The target was a GreA/GreB family elongation factor from Ramlibacter.

Target sequence: MQSFVPRPPGRIVTQTDYVHLTRLLREGGPELPGASEVELALREGVLLASSSVAPGVVTMGAQVFLVGDADEPPTQVTLVYPQDADSASGRISVLSPLGAGLFGLSVGETASWRAFGRVHSARIVSVLAKHANARGVAP

Starting minibinder: MDEADRLYERLKALSPEIRRAALLFMWNHGPDDPDEEEQEEFARRFLEFIREEERELEARRRAAQ

This is the structural model for those sequences.
Amino acid sequence: MQSFVPRPPGRIVTQTDYVHLTRLLREGGPELPGASEVELALREGVLLASSSVAPGVVTMGAQVFLVGDADEPPTQVTLVYPQDADSASGRISVLSPLGAGLFGLSVGETASWRAFGRVHSARIVSVLAKHANARGVAP
Amino acid sequence: MDEADRLYERLKALSPEIRRAALLFMWNHGPDDPDEEEQEEFARRFLEFIREEERELEARRRAAQ
């Protein structure tokens, strides 16, 4: 009996993101920086229909506002697939260190990631989901 | 001083606009546990990215004059 497990671990994953990311990982391979973390999220995360996911969950296409350490500027990023990544415009690959650290987390949580020998963290202040439930399209 | 320390020190010297883009580049492309060859290749790509951003920033400032 595990009376001290405080909360379910893991990420929240939409059915749509699960399908697309599973395909991406089969095609892209494990050599990408965040592939292992995303693969773990898909395997152990809470899988929900897109209509059941709260708007504050970081899903594919979401715009995410982050506040990090005092020495780092607050920033907005958009979570995208690797082929659409563009650091100058803030489009971050889901398989990047930052993208994999954000995927499936929610507003109020702190993401952490490793890049080039250092650990970084940032609090998720807001999330604007792309095409969430506003269009009425089922996953 | 290893390559990671050098790159992070370079970040501190950048203008705010360039530093933000450089940090995102690091977080988007930086390998987690690179060997020496990977460190050198990333450092080259990182510095090239910064120079391109500096050149574009300068060009925009000149065009706004």

All the structures and binding effects described here were inferred by computation, and none was observed in an experiment.

## Step 1: Leu24Glu

We begin in the binder's second helix with Leu24Glu, which caused a large predicted loss against the starting design. The leucine had rested on Val77 and Ile92, nonpolar residues in the target's strands. With glutamate there, the complex could not be modelled with confidence. The likely problem was the cost of burying a charge against a greasy surface. The starting design remained the incumbent, our best design so far.

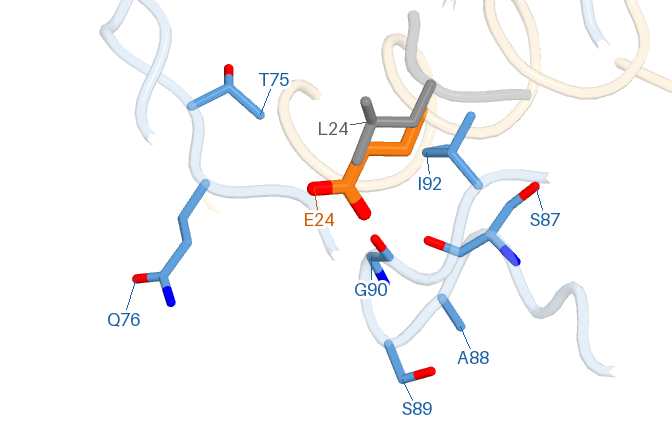
Leu24Glu near target Thr75, Ser87 and Ile92, with the old side chain in gray, the new one in orange and target residues in blue. Each close-up shows one of several predicted models, with close polar atoms joined by dashes; the description keeps to bonds found in a majority of the models.

## Step 2: Arg20Gly

One turn earlier in that helix, Arg20Gly reduced predicted binding. The arginine had formed a hydrogen bond to the backbone of target Gln76, and the mutant had no reliable placement on the target. Glycine removed the bonding side chain and may also have loosened the helix, so either effect could have mattered. Arginine stayed.

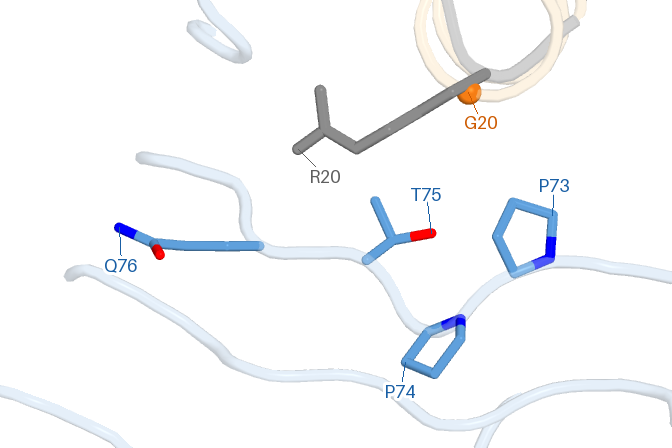
Arg20Gly beside target Pro73, Pro74, Thr75 and Gln76.

## Step 3: Asn28Gln

Asn28Gln, also in the second helix, greatly improved predicted binding. Asparagine had hydrogen-bonded to target Ser87 and the backbone of Ser93 while lying against Ile92. Glutamine preserved all of that, added a hydrogen bond to the backbone of target Arg91, and touched Ser96.

Notice how small the chemical change was: the same amide, on a side chain one methylene longer. That extra reach probably let it meet the target's backbone more fully. This design became the incumbent.

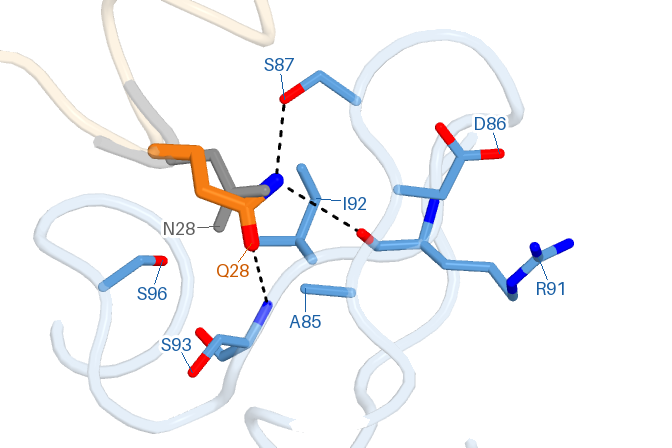
Asn28Gln among target Ser87, Arg91, Ile92, Ser93 and Ser96.

## Step 4: Phe25Tyr

With Phe25Tyr, predicted binding was essentially unchanged. Both rings leaned from the second helix onto target Ser87, and the added hydroxyl found no new partner on the target. The position seemed to tolerate that polar group without profiting from it, and the incumbent kept phenylalanine.

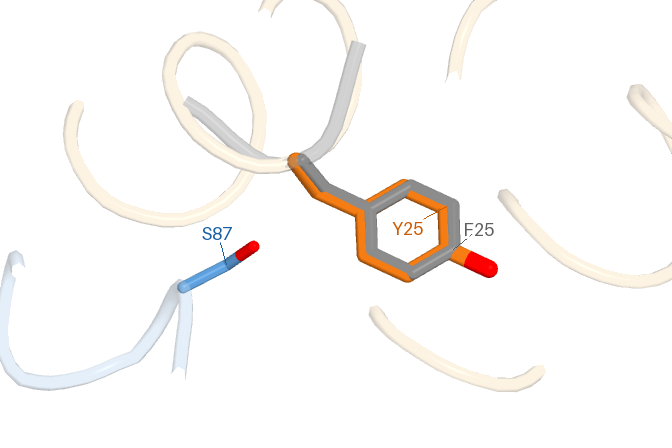
Phe25Tyr next to target Ser87.

## Step 5: Trp27Gly

Next came Trp27Gly in the second helix, and it brought a predicted gain. Tryptophan had contacted target Glu72, Leu98, Trp113 and His120, with a hydrogen bond to His120 as well. Glycine retained only the hydrogen bond between this position's backbone and that of Leu98. Elsewhere, binder Glu3 lost contact with target Phe116, and binder Gln28 with target Ser96.

Those losses did not explain the improvement. Perhaps the bulky ring had been an awkward fit, and the backbone bond was the useful part. Gly27 joined Gln28 in the new incumbent.

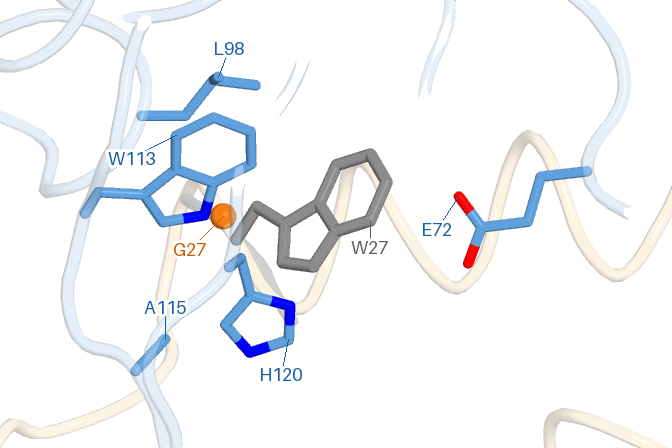
Trp27Gly with target Glu72, Leu98, Trp113 and His120.

## Step 6: Asp33Val

Asp33Val, in the loop between the binder's second and third helices, gave much lower predicted affinity and was discarded. Neither side chain touched the target consistently, and neighbouring binder Asp32 even gained backbone hydrogen bonds to target Phe116 and Gly117. The contacts therefore left the loss unexplained. One possibility was that aspartate, which often suits turns, supported a loop shape that the branched, nonpolar valine did not.

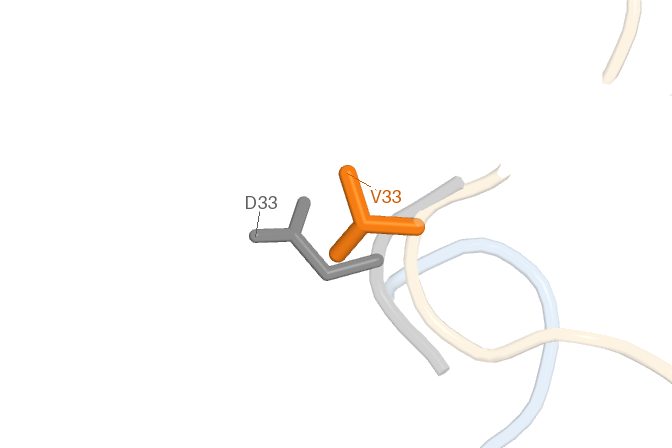
Asp33Val, with no target residue near enough to be drawn.

## Step 7: Tyr8Lys

In the first helix, Tyr8Lys underperformed the incumbent in silico. Tyrosine had nestled against target Phe116, Arg118 and His120, hydrogen-bonding to His120 and to the backbone of Ala115 and Phe116. Lysine exchanged all this for a salt bridge to target Asp69. The backbone bonds from binder Asp32 appeared again, while binder Gln39 lost touch with target Phe116. A flexible charge pair was apparently a poor substitute for a ring that both filled space and made hydrogen bonds, and tyrosine was retained.

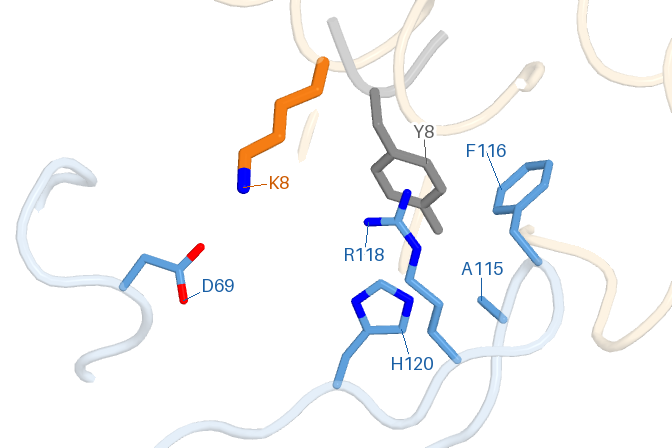
Tyr8Lys amid target Asp69, Ala115, Phe116, Arg118 and His120.

## Step 8: Leu23Arg

A large predicted loss followed Leu23Arg in the second helix. Leucine had only grazed target Glu72, whereas arginine lay against it and formed a salt bridge. Binder Asp32 also gained a backbone bond to target Gly117. Nothing in these contacts accounted for the result. The leucine may have helped hold the binder's own helices together, a job poorly suited to a charged residue. The mutation was dropped.

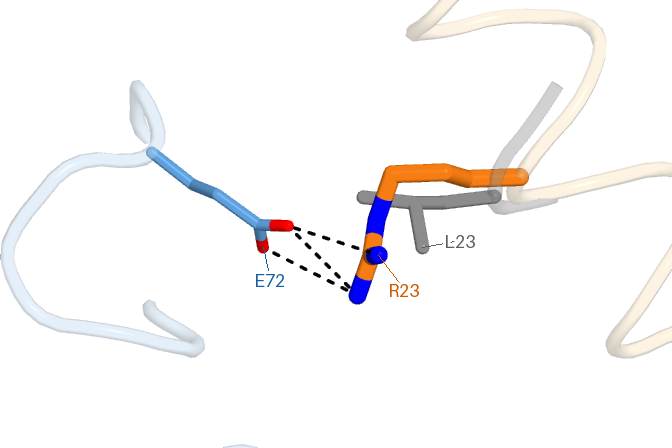
Leu23Arg alongside target Glu72.

## Step 9: Ala4Glu

Back in the first helix, Ala4Glu sharply reduced predicted binding. Alanine's methyl group had sat against target Phe116. Glutamate made only glancing contact with Phe116 and Arg118, without a salt bridge to the arginine. Binder Gln39 also lost its Phe116 contact, although binder Asp32 gained a backbone bond to target Gly117. The carboxylate plausibly disturbed the nonpolar surroundings of the target's ring, and the incumbent stood.

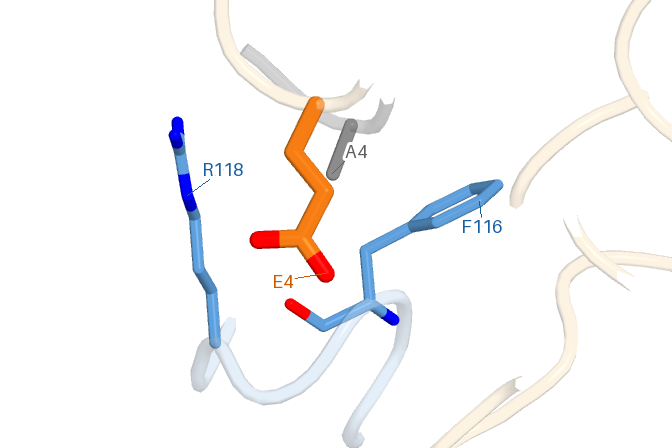
Ala4Glu near target Phe116 and Arg118.

## Step 10: Leu24Phe

Predicted affinity was far lower with Leu24Phe. In the incumbent, this second-helix leucine lay on target Thr75 and Val77, while the phenylalanine version yielded no trustworthy bound structure. Recall that glutamate had also fared badly here. Together, the two mutations suggested that the site needed both nonpolar character and the right shape, with a rigid ring too bulky to fit. Leucine stayed.

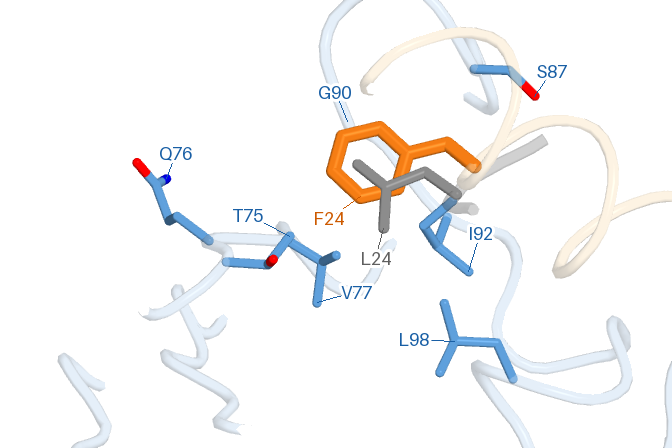
Leu24Phe with target Thr75, Val77, Ile92 and Leu98.

## Step 11: Gln39Trp

Gln39Trp, in the third helix, produced a predicted loss and was not kept. Tryptophan contacted target Phe116, as glutamine had, but Pro34 in the binder's loop no longer did. Binder Asp32 again made backbone bonds to target Phe116 and Gly117. The larger side chain may simply have displaced a neighbour from an already crowded ring.

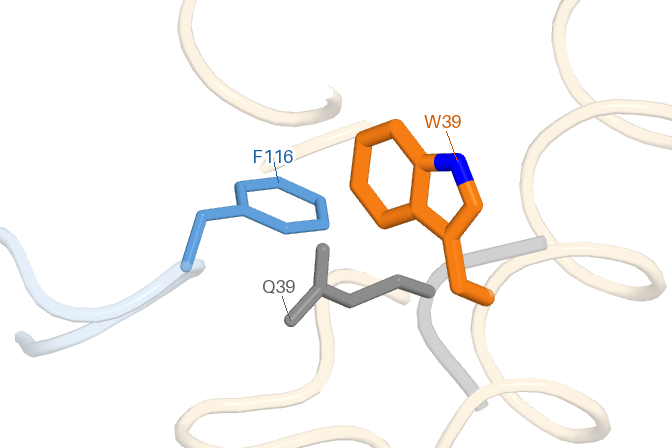
Gln39Trp beside target Phe116.

## Step 12: Gly27Pro

Gly27Pro underperformed by a wide margin in silico. Glycine had supplied the backbone hydrogen bond to target Leu98, and with proline the binding arrangement became uncertain. Proline, lacking an amide hydrogen and constrained by its ring, probably distorted the second helix where it approached the target. Being able to spare tryptophan had not made this position indifferent to its residue. Glycine was carried forward.

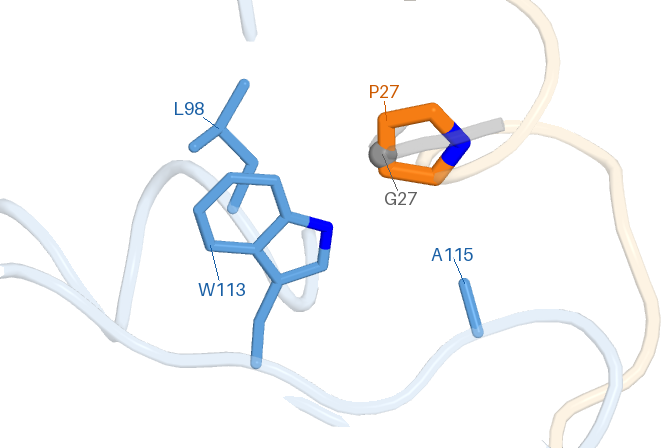
Gly27Pro near target Leu98, Trp113 and Ala115.

## Step 13: Phe49Val

In the third helix, Phe49Val greatly reduced predicted binding. Phenylalanine had reached Ser87 and Ala88 in a helical stretch of the target, and no dependable complex emerged with valine. The shorter side chain may have left a gap at the interface, within the binder, or both. The incumbent was unchanged.

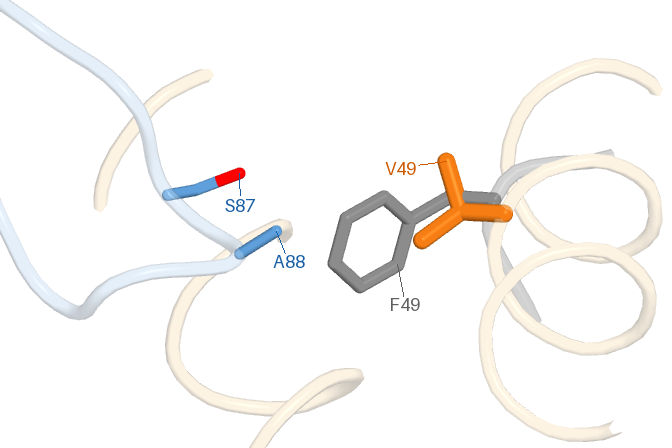
Phe49Val next to target Ser87 and Ala88.

## Step 14: Ala4Asp

Ala4Asp returned to the first helix and gave a large predicted loss. Where alanine had met target Phe116, aspartate left the binder without a convincing position on the target. Shortening the acidic side chain relative to glutamate had thus brought no rescue, supporting the idea that negative charge was unwelcome here. Aspartate's poor helix-forming tendency may have added to the cost. Alanine remained.

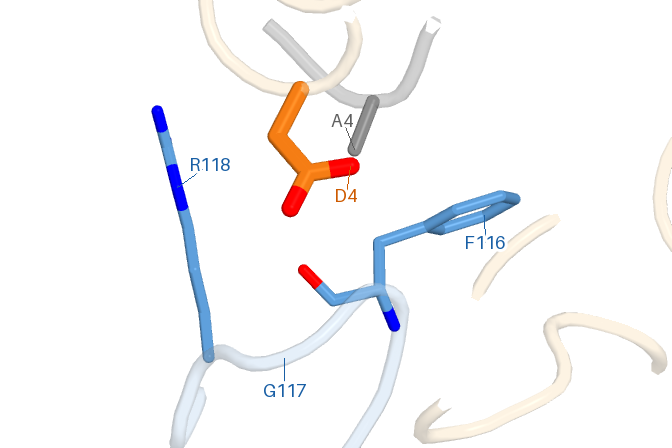
Ala4Asp with target Phe116, Gly117 and Arg118.

## Step 15: Tyr8Phe

With Tyr8Phe in the first helix, predicted affinity was much lower. The ring still rested on target Arg118 and His120, but the hydrogen bonds to His120 and the backbone of Ala115 and Phe116 vanished, along with the packing against Phe116. Binder Asp32 gained its backbone bonds to target Phe116 and Gly117, without making up the difference.

Because only a hydroxyl had been removed, this was an unusually clean comparison. Together with the lysine result, it pointed to tyrosine's hydrogen bonds as a major part of its value. Tyrosine stayed.

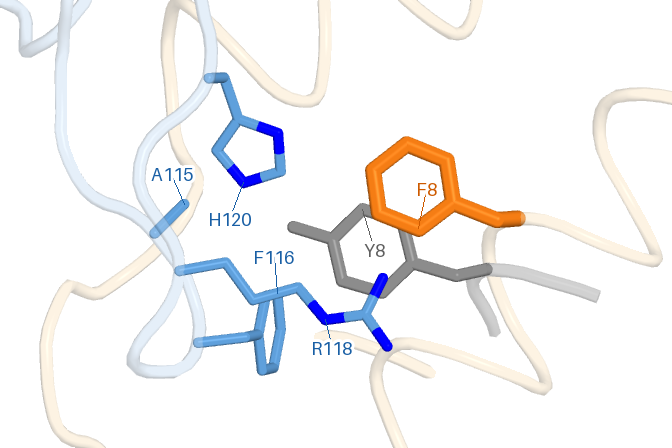
Tyr8Phe among target Ala115, Phe116, Arg118 and His120.

## Step 16: Arg19His

Arg19His, in the second helix, left predicted binding about the same. Arginine had just brushed Pro73 in a target loop. Histidine settled against it more fully, and binder Leu23 came into contact with it too. This added packing appeared to be worth little, and the mutation was not adopted.

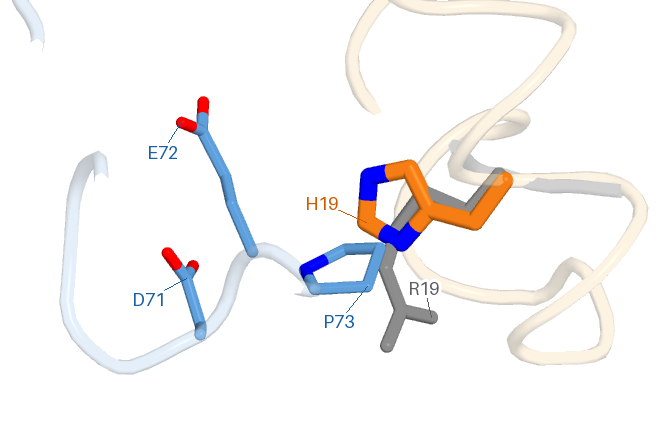
Arg19His beside target Asp71, Glu72 and Pro73.

## Step 17: Ala4Tyr

Ala4Tyr underperformed in silico and was set aside. Alanine had touched only target Phe116, while tyrosine also reached from the first helix to Arg118 and His120. Binder Gln28 regained target Ser96, and the backbone bonds from binder Asp32 returned. However, binder Leu7 and Met26 lost contact with target Phe116, and binder Tyr8 with target Arg118. The new ring seemed to win its contacts at its neighbours' expense, though it cost less than either acid had.

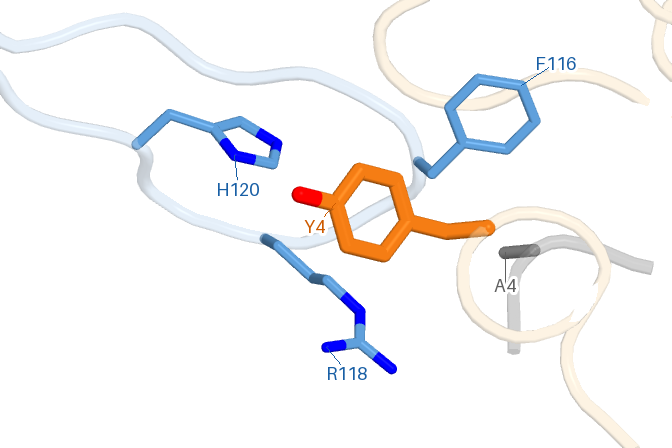
Ala4Tyr near target Phe116, Arg118 and His120.

## The resulting design

The best design overall was the incumbent from step 5, carrying Asn28Gln and Trp27Gly. Its predicted binding was greatly improved over the start, and its interface was modelled with confidence.

Final sequence: MDEADRLYERLKALSPEIRRAALLFMGQHGPDDPDEEEQEEFARRFLEFIREEERELEARRRAAQ

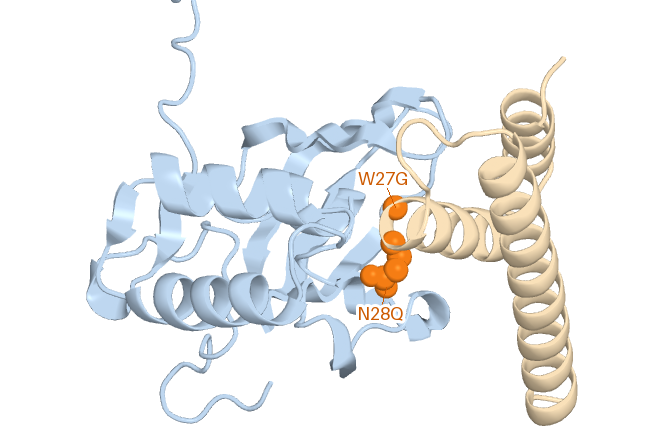
The whole final complex, with the target in pale blue, the binder in pale orange and the Trp27Gly and Asn28Gln positions as orange spheres.

So what did this target want from a binder? Around its Phe116 loop, the predictions favored a close-fitting, largely nonpolar cradle, built from binder Ala4, Leu7, Met26, Pro31, Pro34, Gln39 and Phe42. Position 4 did best small and uncharged, and position 8 as tyrosine, with its hydroxyl available for hydrogen bonds. Binder Asp5 and Asp32 formed salt bridges to target Arg118 and Arg114, respectively, although no mutation tested them.

Along the target's strands and around its Ser87, the predictions favored leucine at binder position 24, glutamine's longer amide at 28 and a large aromatic residue at 49. Glycine was the best residue tried at 27, arginine was preferred to glycine at 20, and either phenylalanine or tyrosine served at 25.

The predictions argued against acids at binder positions 4 and 24, added bulk at 4, 24 and 39, and proline at 27. They also favored keeping binder Leu23 and Asp33, despite how little these touched the target. Extra contacts alone were a poor guide: the new salt bridges and the recurring backbone bonds from binder Asp32 all appeared in designs with lower predicted affinity.